Side-chain replacements in a minibinder against a Moraxella UPF0033 protein

The target was a UPF0033 domain-containing protein from Moraxella.

Target sequence: MTDLSAVFDFMNDIVPADVADDANVSDALYFALSEHLIHADDVMYVSHFFDARRLSCPMPLLKAKVTLKHVAMGQALYLLATDKNSQTDIVAYCHKNKLAVKTWRYGQTDTIFHFLITKKV

Starting binder sequence: PSPEARKRQAMRGIRRRFMVGLPEIVREYRQELIKNGKDSPEGIRELMNFVGDLIDDFFDFFRRRFFQ

In silico complex, binder last:
């Protein structure tokens, strides 16, 4: 049985408390881990978080780009967005720049796009 | 409103948000460079390269989104 409590304890150090306590966010992360859409090791490489849910295109992409400047090789950015155009733009940006990206949505709040963007070594 | 009017409104909105948001992003990155000891000619060059790349990426996005 996978012990996910350590993964969530780690994420609580990266993610602000109001976001970490938001069930719409934490339930989606739990779903992605339990369904193997992302791996626990991928989450443990997260060094930065950005909440772009209140931003409209093109700002989520631009904030991702700025934040990624601070992410070291082998580490990852966890990003949230709600703008559908920004979702496709972020994925396209990642593919163009050879960044590994995993994205998911969950349940009644499927308007929240989650991104795990990893700088592969 | 017509499809053409919706497209023009979207283009204006995206352009405006970029122009309003760009100075904040530039200031944010400059502050990080200074914190990391890059208050120097090298740091200024790195900042200028970042801004240029950001503008190029925006033009590529804008073209792809509206003009293909």
């Amino acid at each position: 049985m996978t012990d996910l409590s350590a993964v969530f304890d780690f994420m609580n150090d990266i993610v602000p408390a109001d976001v970490a306590d938001d069930a719409n966010v934490s339930d989606a992360l739990y779903f992605a881990l339990s369904e193997h859409l992302i791996h626990a090791d991928d989450v443990m490489y997260v060094s930065h978080f950005f909440d772009a849910r209140r931003l409209s295109c093109p700002m989520p992409l631009l904030k991702a780009k700025v934040t990624l400047k601070h992410v070291a090789m082998g580490q990852a950015l966890y990003l949230l967005a709600t703008d559908k155009n920004s979702q496709t733009d972020i994925v396209a940006y990642c593919h163009k720049n050879k960044l590994a990206v995993k994205t998911w949505r969950y349940g009644q709040t499927d308007t929240i796009f989650h991104f795990l963007i990893t700088k592969k070594v | 409103p017509s499809p053409e009017a919706r497209k023009r409104q979207a283009m204006r909105g995206i352009r405006r948000r970029f122009m309003v948001g760009l100075p904040e992003i530039v200031r944010e990155y400059r502050q990080e460079l200074i914190k990391n000891g890059k208050d120097s000619p090298e740091g200024i060059r790195e900042l200028m390269n970042f801004v240029g790349d950001l503008i190029d990426d925006f033009f590529d996005f804008f073209r792809r989104r509206f003009f293909q």

All structures and binding effects described here were predicted by computation, and none was measured in an experiment.

Mutant 1. Introducing G to V at position 21 and F to L at position 61 was predicted to lower binding. In the parent, binder G21 on helix 1 only grazed target M59, while binder F61 on helix 2 rested against target C57 and D89. The mutant could not be placed reliably on the target, and neither replacement could be blamed alone. The parent was kept.

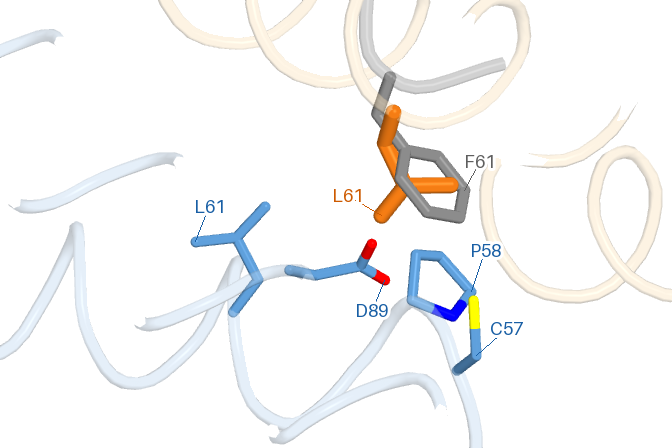
F to L at position 61 near target C57, P58, L61 and D89, with the old side chain gray, the new one orange and target residues blue. Each close-up shows one of several predicted models, with close polar atoms joined by dashes; the description keeps to bonds found in a majority of the models.

Mutant 2. When F to G at position 58 was introduced, predicted binding stayed about the same. The ring, on helix 2, had touched target P58, whereas glycine made no lasting contact. Binder R65 gained packing with target N85 and a salt bridge to target D89, which may have compensated. The replacement was not retained.

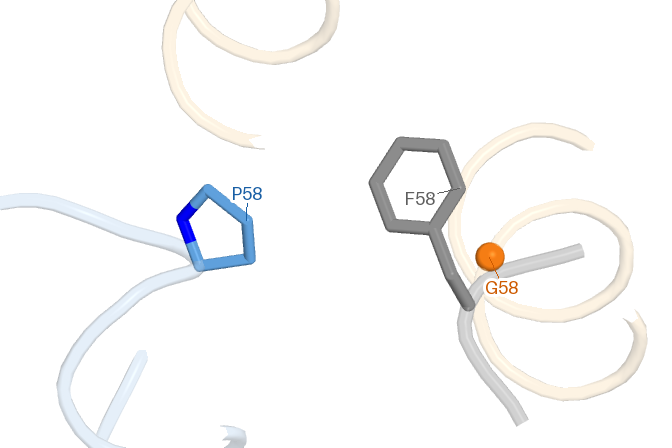
F to G at position 58, beside target P58.

Mutant 3. The variant with I to L at position 14 was predicted to be less able to bind and was dropped. Binder I14, on helix 1, had lain against the target's loop residues C57 and P58. Leucine is the same size but branches differently, so shape may have mattered, though no dependable model showed how.

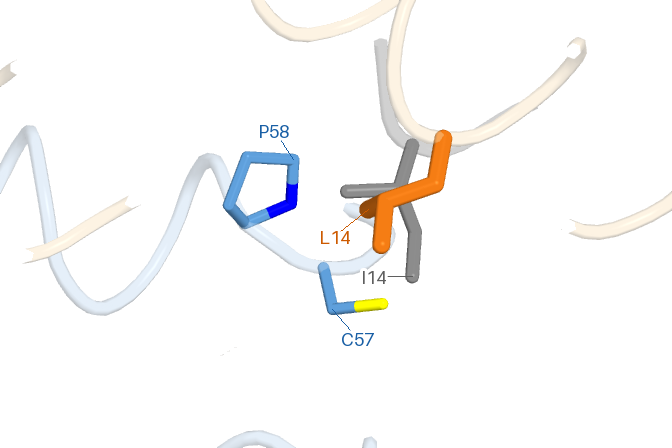
I to L at position 14, beside target C57 and P58.

Mutant 4. F to L at position 61, on its own, was expected to improve binding greatly, and this mutant became the parent. Leucine kept the contacts with target C57 and D89 and added target P58 and L61, suggesting that it fitted better than the rigid ring. The result also implicated valine 21 in the first mutant, perhaps because it crowded target M59.

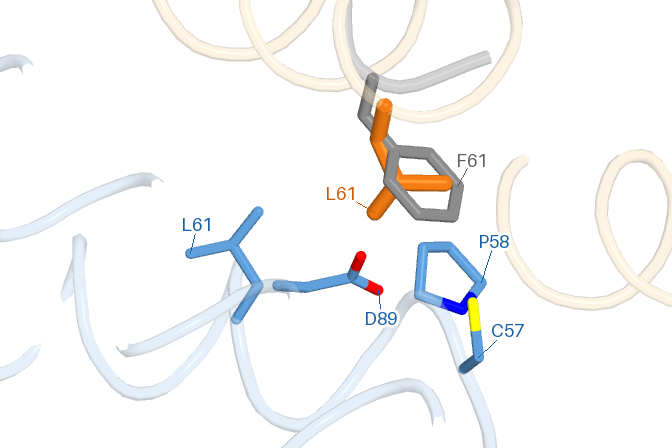
F to L at position 61, among target C57, P58, L61 and D89.

Mutant 5. Following E to R at position 32 and R to K at position 64, the binder was modelled to bind about as strongly as before. Binder residue 32 kept its packing and hydrogen bond with target H70 despite the charge reversal, plausibly because histidine can either donate or accept such a bond. Binder residue 64 lost its contact with target A92. The parent stayed.

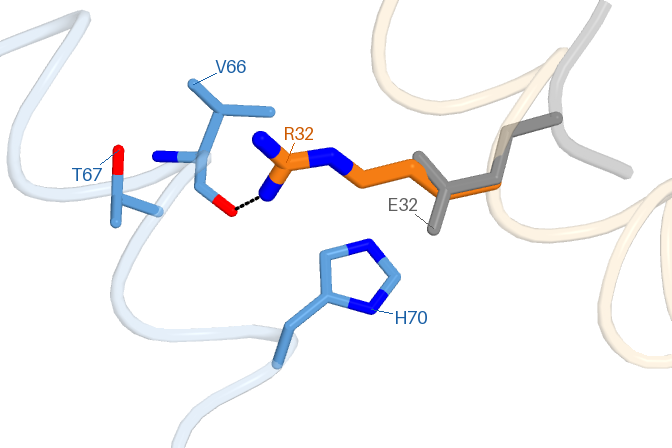
E to R at position 32, near target V66, T67 and H70.

Mutant 6. With R to H at position 17, predicted binding was sharply diminished. Binder R17, on helix 1, had leaned on target S56 and hydrogen-bonded to the backbone of target C57. The shorter histidine probably could not reach that backbone, although the mutant's placement was too uncertain to tell. It was discarded.

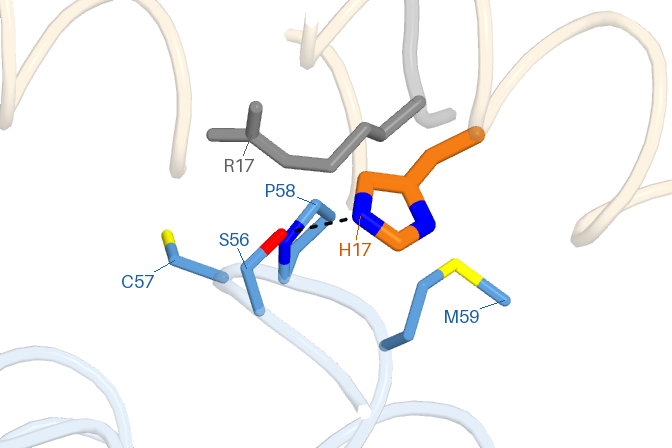
R to H at position 17, beside target S56, C57, P58 and M59.

Mutant 7. Introducing R to E at position 17 and R to W at position 65 was predicted to lower binding greatly, and neither was kept. Binder E17 still touched target S56 but lost the backbone hydrogen bond, which a carboxylate cannot donate. Binder W65 made a hydrogen bond to target D89 in place of a salt bridge, and lacked arginine's bond to the backbone of target N85. Either replacement, or both, could have been responsible.

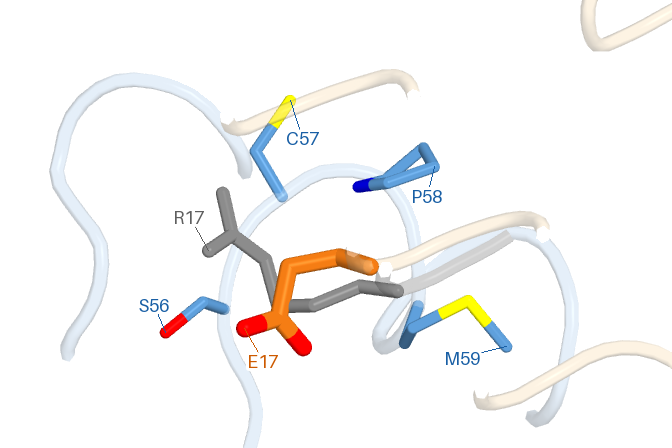
R to E at position 17, beside target S56, C57, P58 and M59.

Mutant 8. When D to K at position 57 was introduced, computed binding weakened severely, so the parent stood. Binder D57, on helix 2, had formed a salt bridge with target K65 and touched target Y93. No trustworthy complex emerged for the mutant, but repulsion between the new lysine and target K65 was a likely cause.

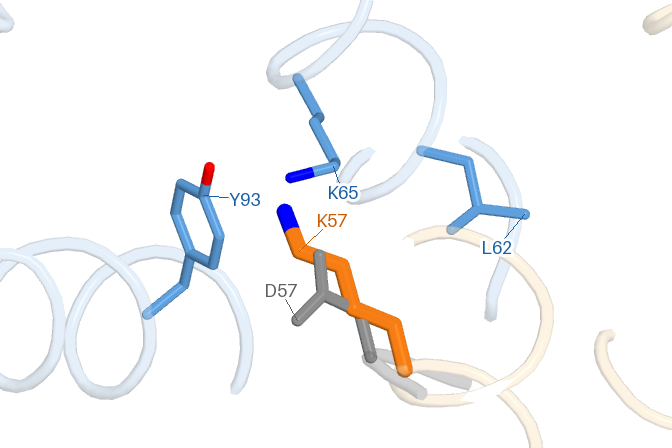
D to K at position 57, laid onto the parent's pose, near target L62, K65 and Y93.

Mutant 9. The variant with D to I at position 57 was predicted to be better able to bind and became the parent. Isoleucine gave up the salt bridge but nestled against target L61, K65 and Y93, while binder D53 took over the pairing with target K65. A leucine, an aromatic ring and a lysine's hydrocarbon stem form a largely nonpolar surface, which probably suited isoleucine better than aspartate.

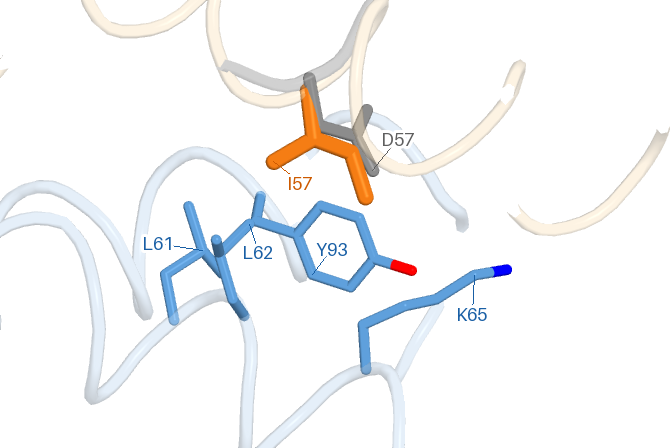
D to I at position 57, among target L61, L62, K65 and Y93.

Mutant 10. I to V at position 57 was expected to leave binding much as it was. Valine, one carbon smaller, still reached target L61, K65 and Y93. The salt bridge from binder D53 to target K65 disappeared, suggesting that nonpolar packing mattered more here than that charge pair. Isoleucine was retained.

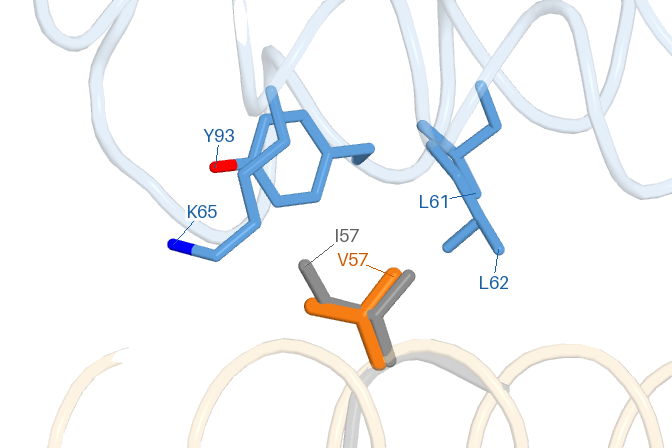
I to V at position 57, among target L61, L62, K65 and Y93.

Mutant 11. Following I to M at position 14, the binder was modelled to bind about as strongly as the parent, which was kept. Methionine preserved the contacts with target C57 and P58, its flexible, unbranched chain perhaps adapting where leucine had not. Elsewhere, binder E24 gained a salt bridge to target K63, while binder E32 and D53 lost theirs to target K69 and K65.

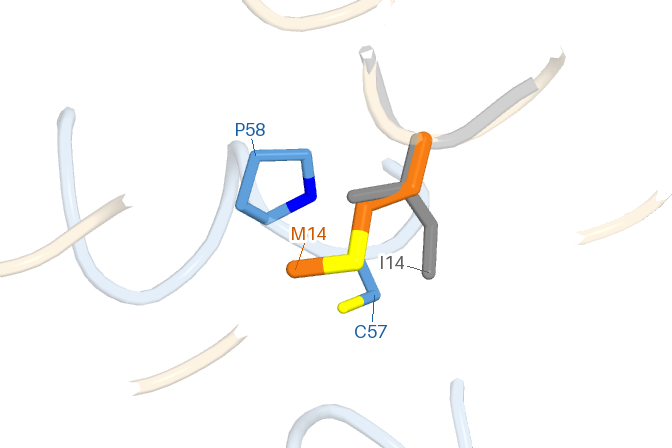
I to M at position 14, beside target C57 and P58.

Mutant 12. With I to M at position 14 and Y to L at position 29, predicted binding was enhanced, and both were carried forward. Binder M14 again met target C57 and P58. Since it had been neutral alone, the gain appeared to need L29, by itself or together with M14. The contacts did not readily explain why: binder Y29, on helix 1, had pressed against target K69, whereas leucine merely brushed target V66. New packing between binder L54 and target L62 may have helped.

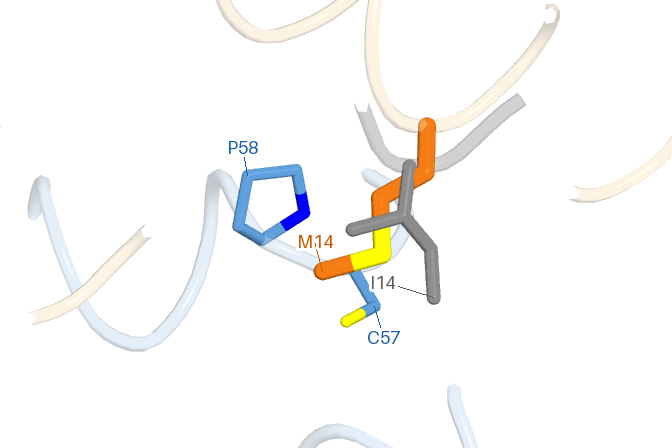
I to M at position 14, with target C57 and P58.

Mutant 13. Introducing L to A at position 61 was predicted to leave binding essentially intact. Alanine lost the contact with target P58 and only skimmed target L61 and D89. This suggested that the earlier gain at this position owed more to removing phenylalanine than to leucine's own packing. The parent kept leucine.

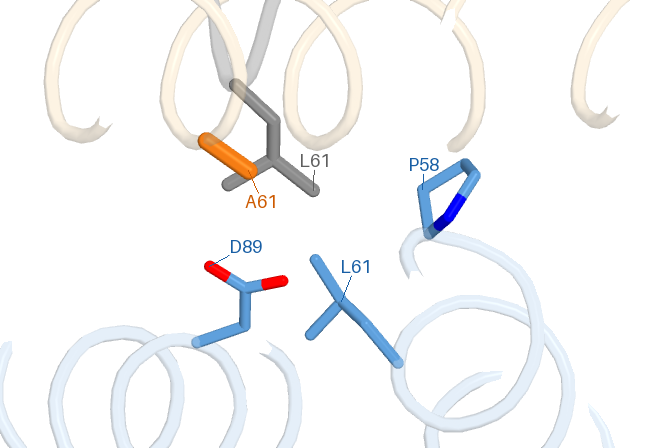
L to A at position 61, near target P58, L61 and D89.

Mutant 14. When R to L at position 17 and F to Q at position 50 were introduced, predicted binding fell steeply, and both were dropped. Leucine's side chain cannot hydrogen-bond to the backbone of target C57, and polar glutamine replaced a helix 2 ring that had covered target K65, V66 and K69. Both losses were plausible causes, but the mutant had no reliable bound structure and their effects could not be separated.

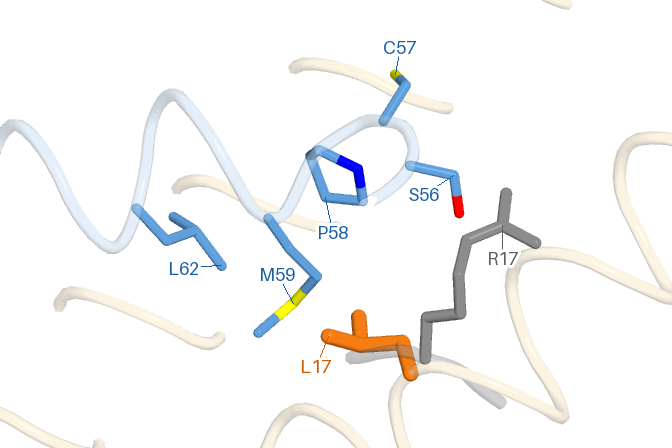
R to L at position 17, near target S56, C57, P58, M59 and L62.

Mutant 15. The variant with L to M at position 61 was predicted to be about as able to bind as the parent and was not adopted. Methionine kept the contacts with target P58, L61 and D89 and added target L62, while binder R64 formed a salt bridge with target D89. The extra contacts brought no evident benefit.

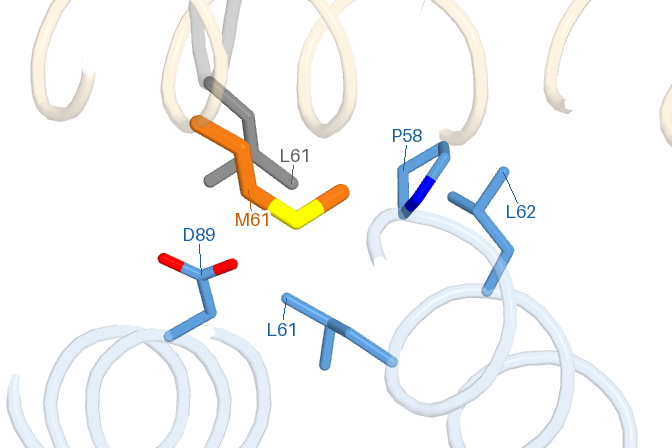
L to M at position 61, among target P58, L61, L62 and D89.

Mutant 16. I to F at position 25 was expected to weaken binding, and the parent was kept. Binder I25, on helix 1, had sat against target K63 and V66. The ring reached target M59 and L62 as well, but binder F18 lost contact with target P58, and binder L54 with target L62. The added bulk probably disturbed the neighboring packing.

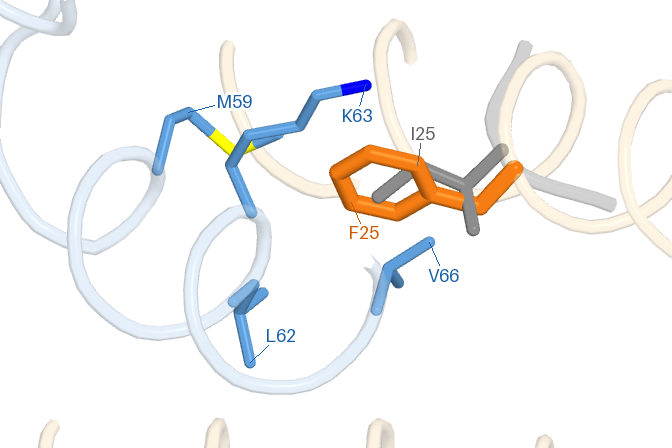
I to F at position 25, among target M59, L62, K63 and V66.

The best design overall was mutant 12, predicted to bind far better than the start, with a confidently modelled interface. It carried I to M at position 14, Y to L at position 29, D to I at position 57 and F to L at position 61.

Final binder sequence: PSPEARKRQAMRGMRRRFMVGLPEIVRELRQELIKNGKDSPEGIRELMNFVGDLIDIFFDLFRRRFFQ

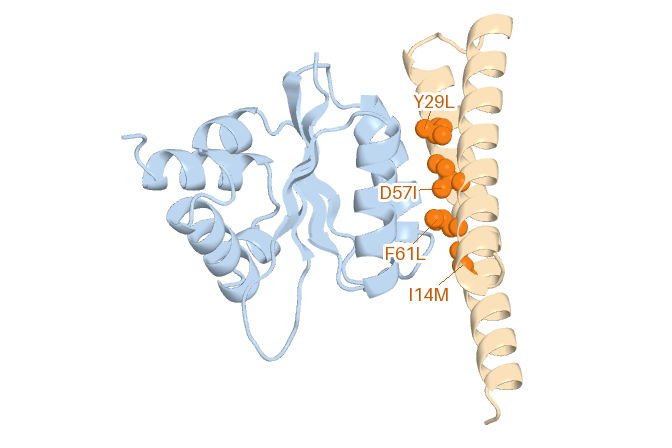
The whole final complex, with the target pale blue, the binder pale orange and the side chains that differ from the start as orange spheres.

The predictions favored a nonpolar binder face, made of M14, F18, I25, F50, L54, I57 and L61, over the target's C57 and P58 loop and the adjoining helix. Position 57 did best with a branched nonpolar residue, isoleucine or valine. Position 61 accepted leucine, methionine or alanine, position 14 accepted isoleucine or methionine, and leucine was preferred to tyrosine at position 29 alongside M14. Among polar residues, the predictions most clearly favored arginine at position 17, bonded to the backbone of target C57. Binder E28, E32 and R65 also paired with target K63, H70 and D89, respectively, though none was shown to be essential. The predictions disfavored histidine at position 17, lysine at 57, phenylalanine at 25 or 61, leucine at 14 and, by inference, valine in place of glycine at 21.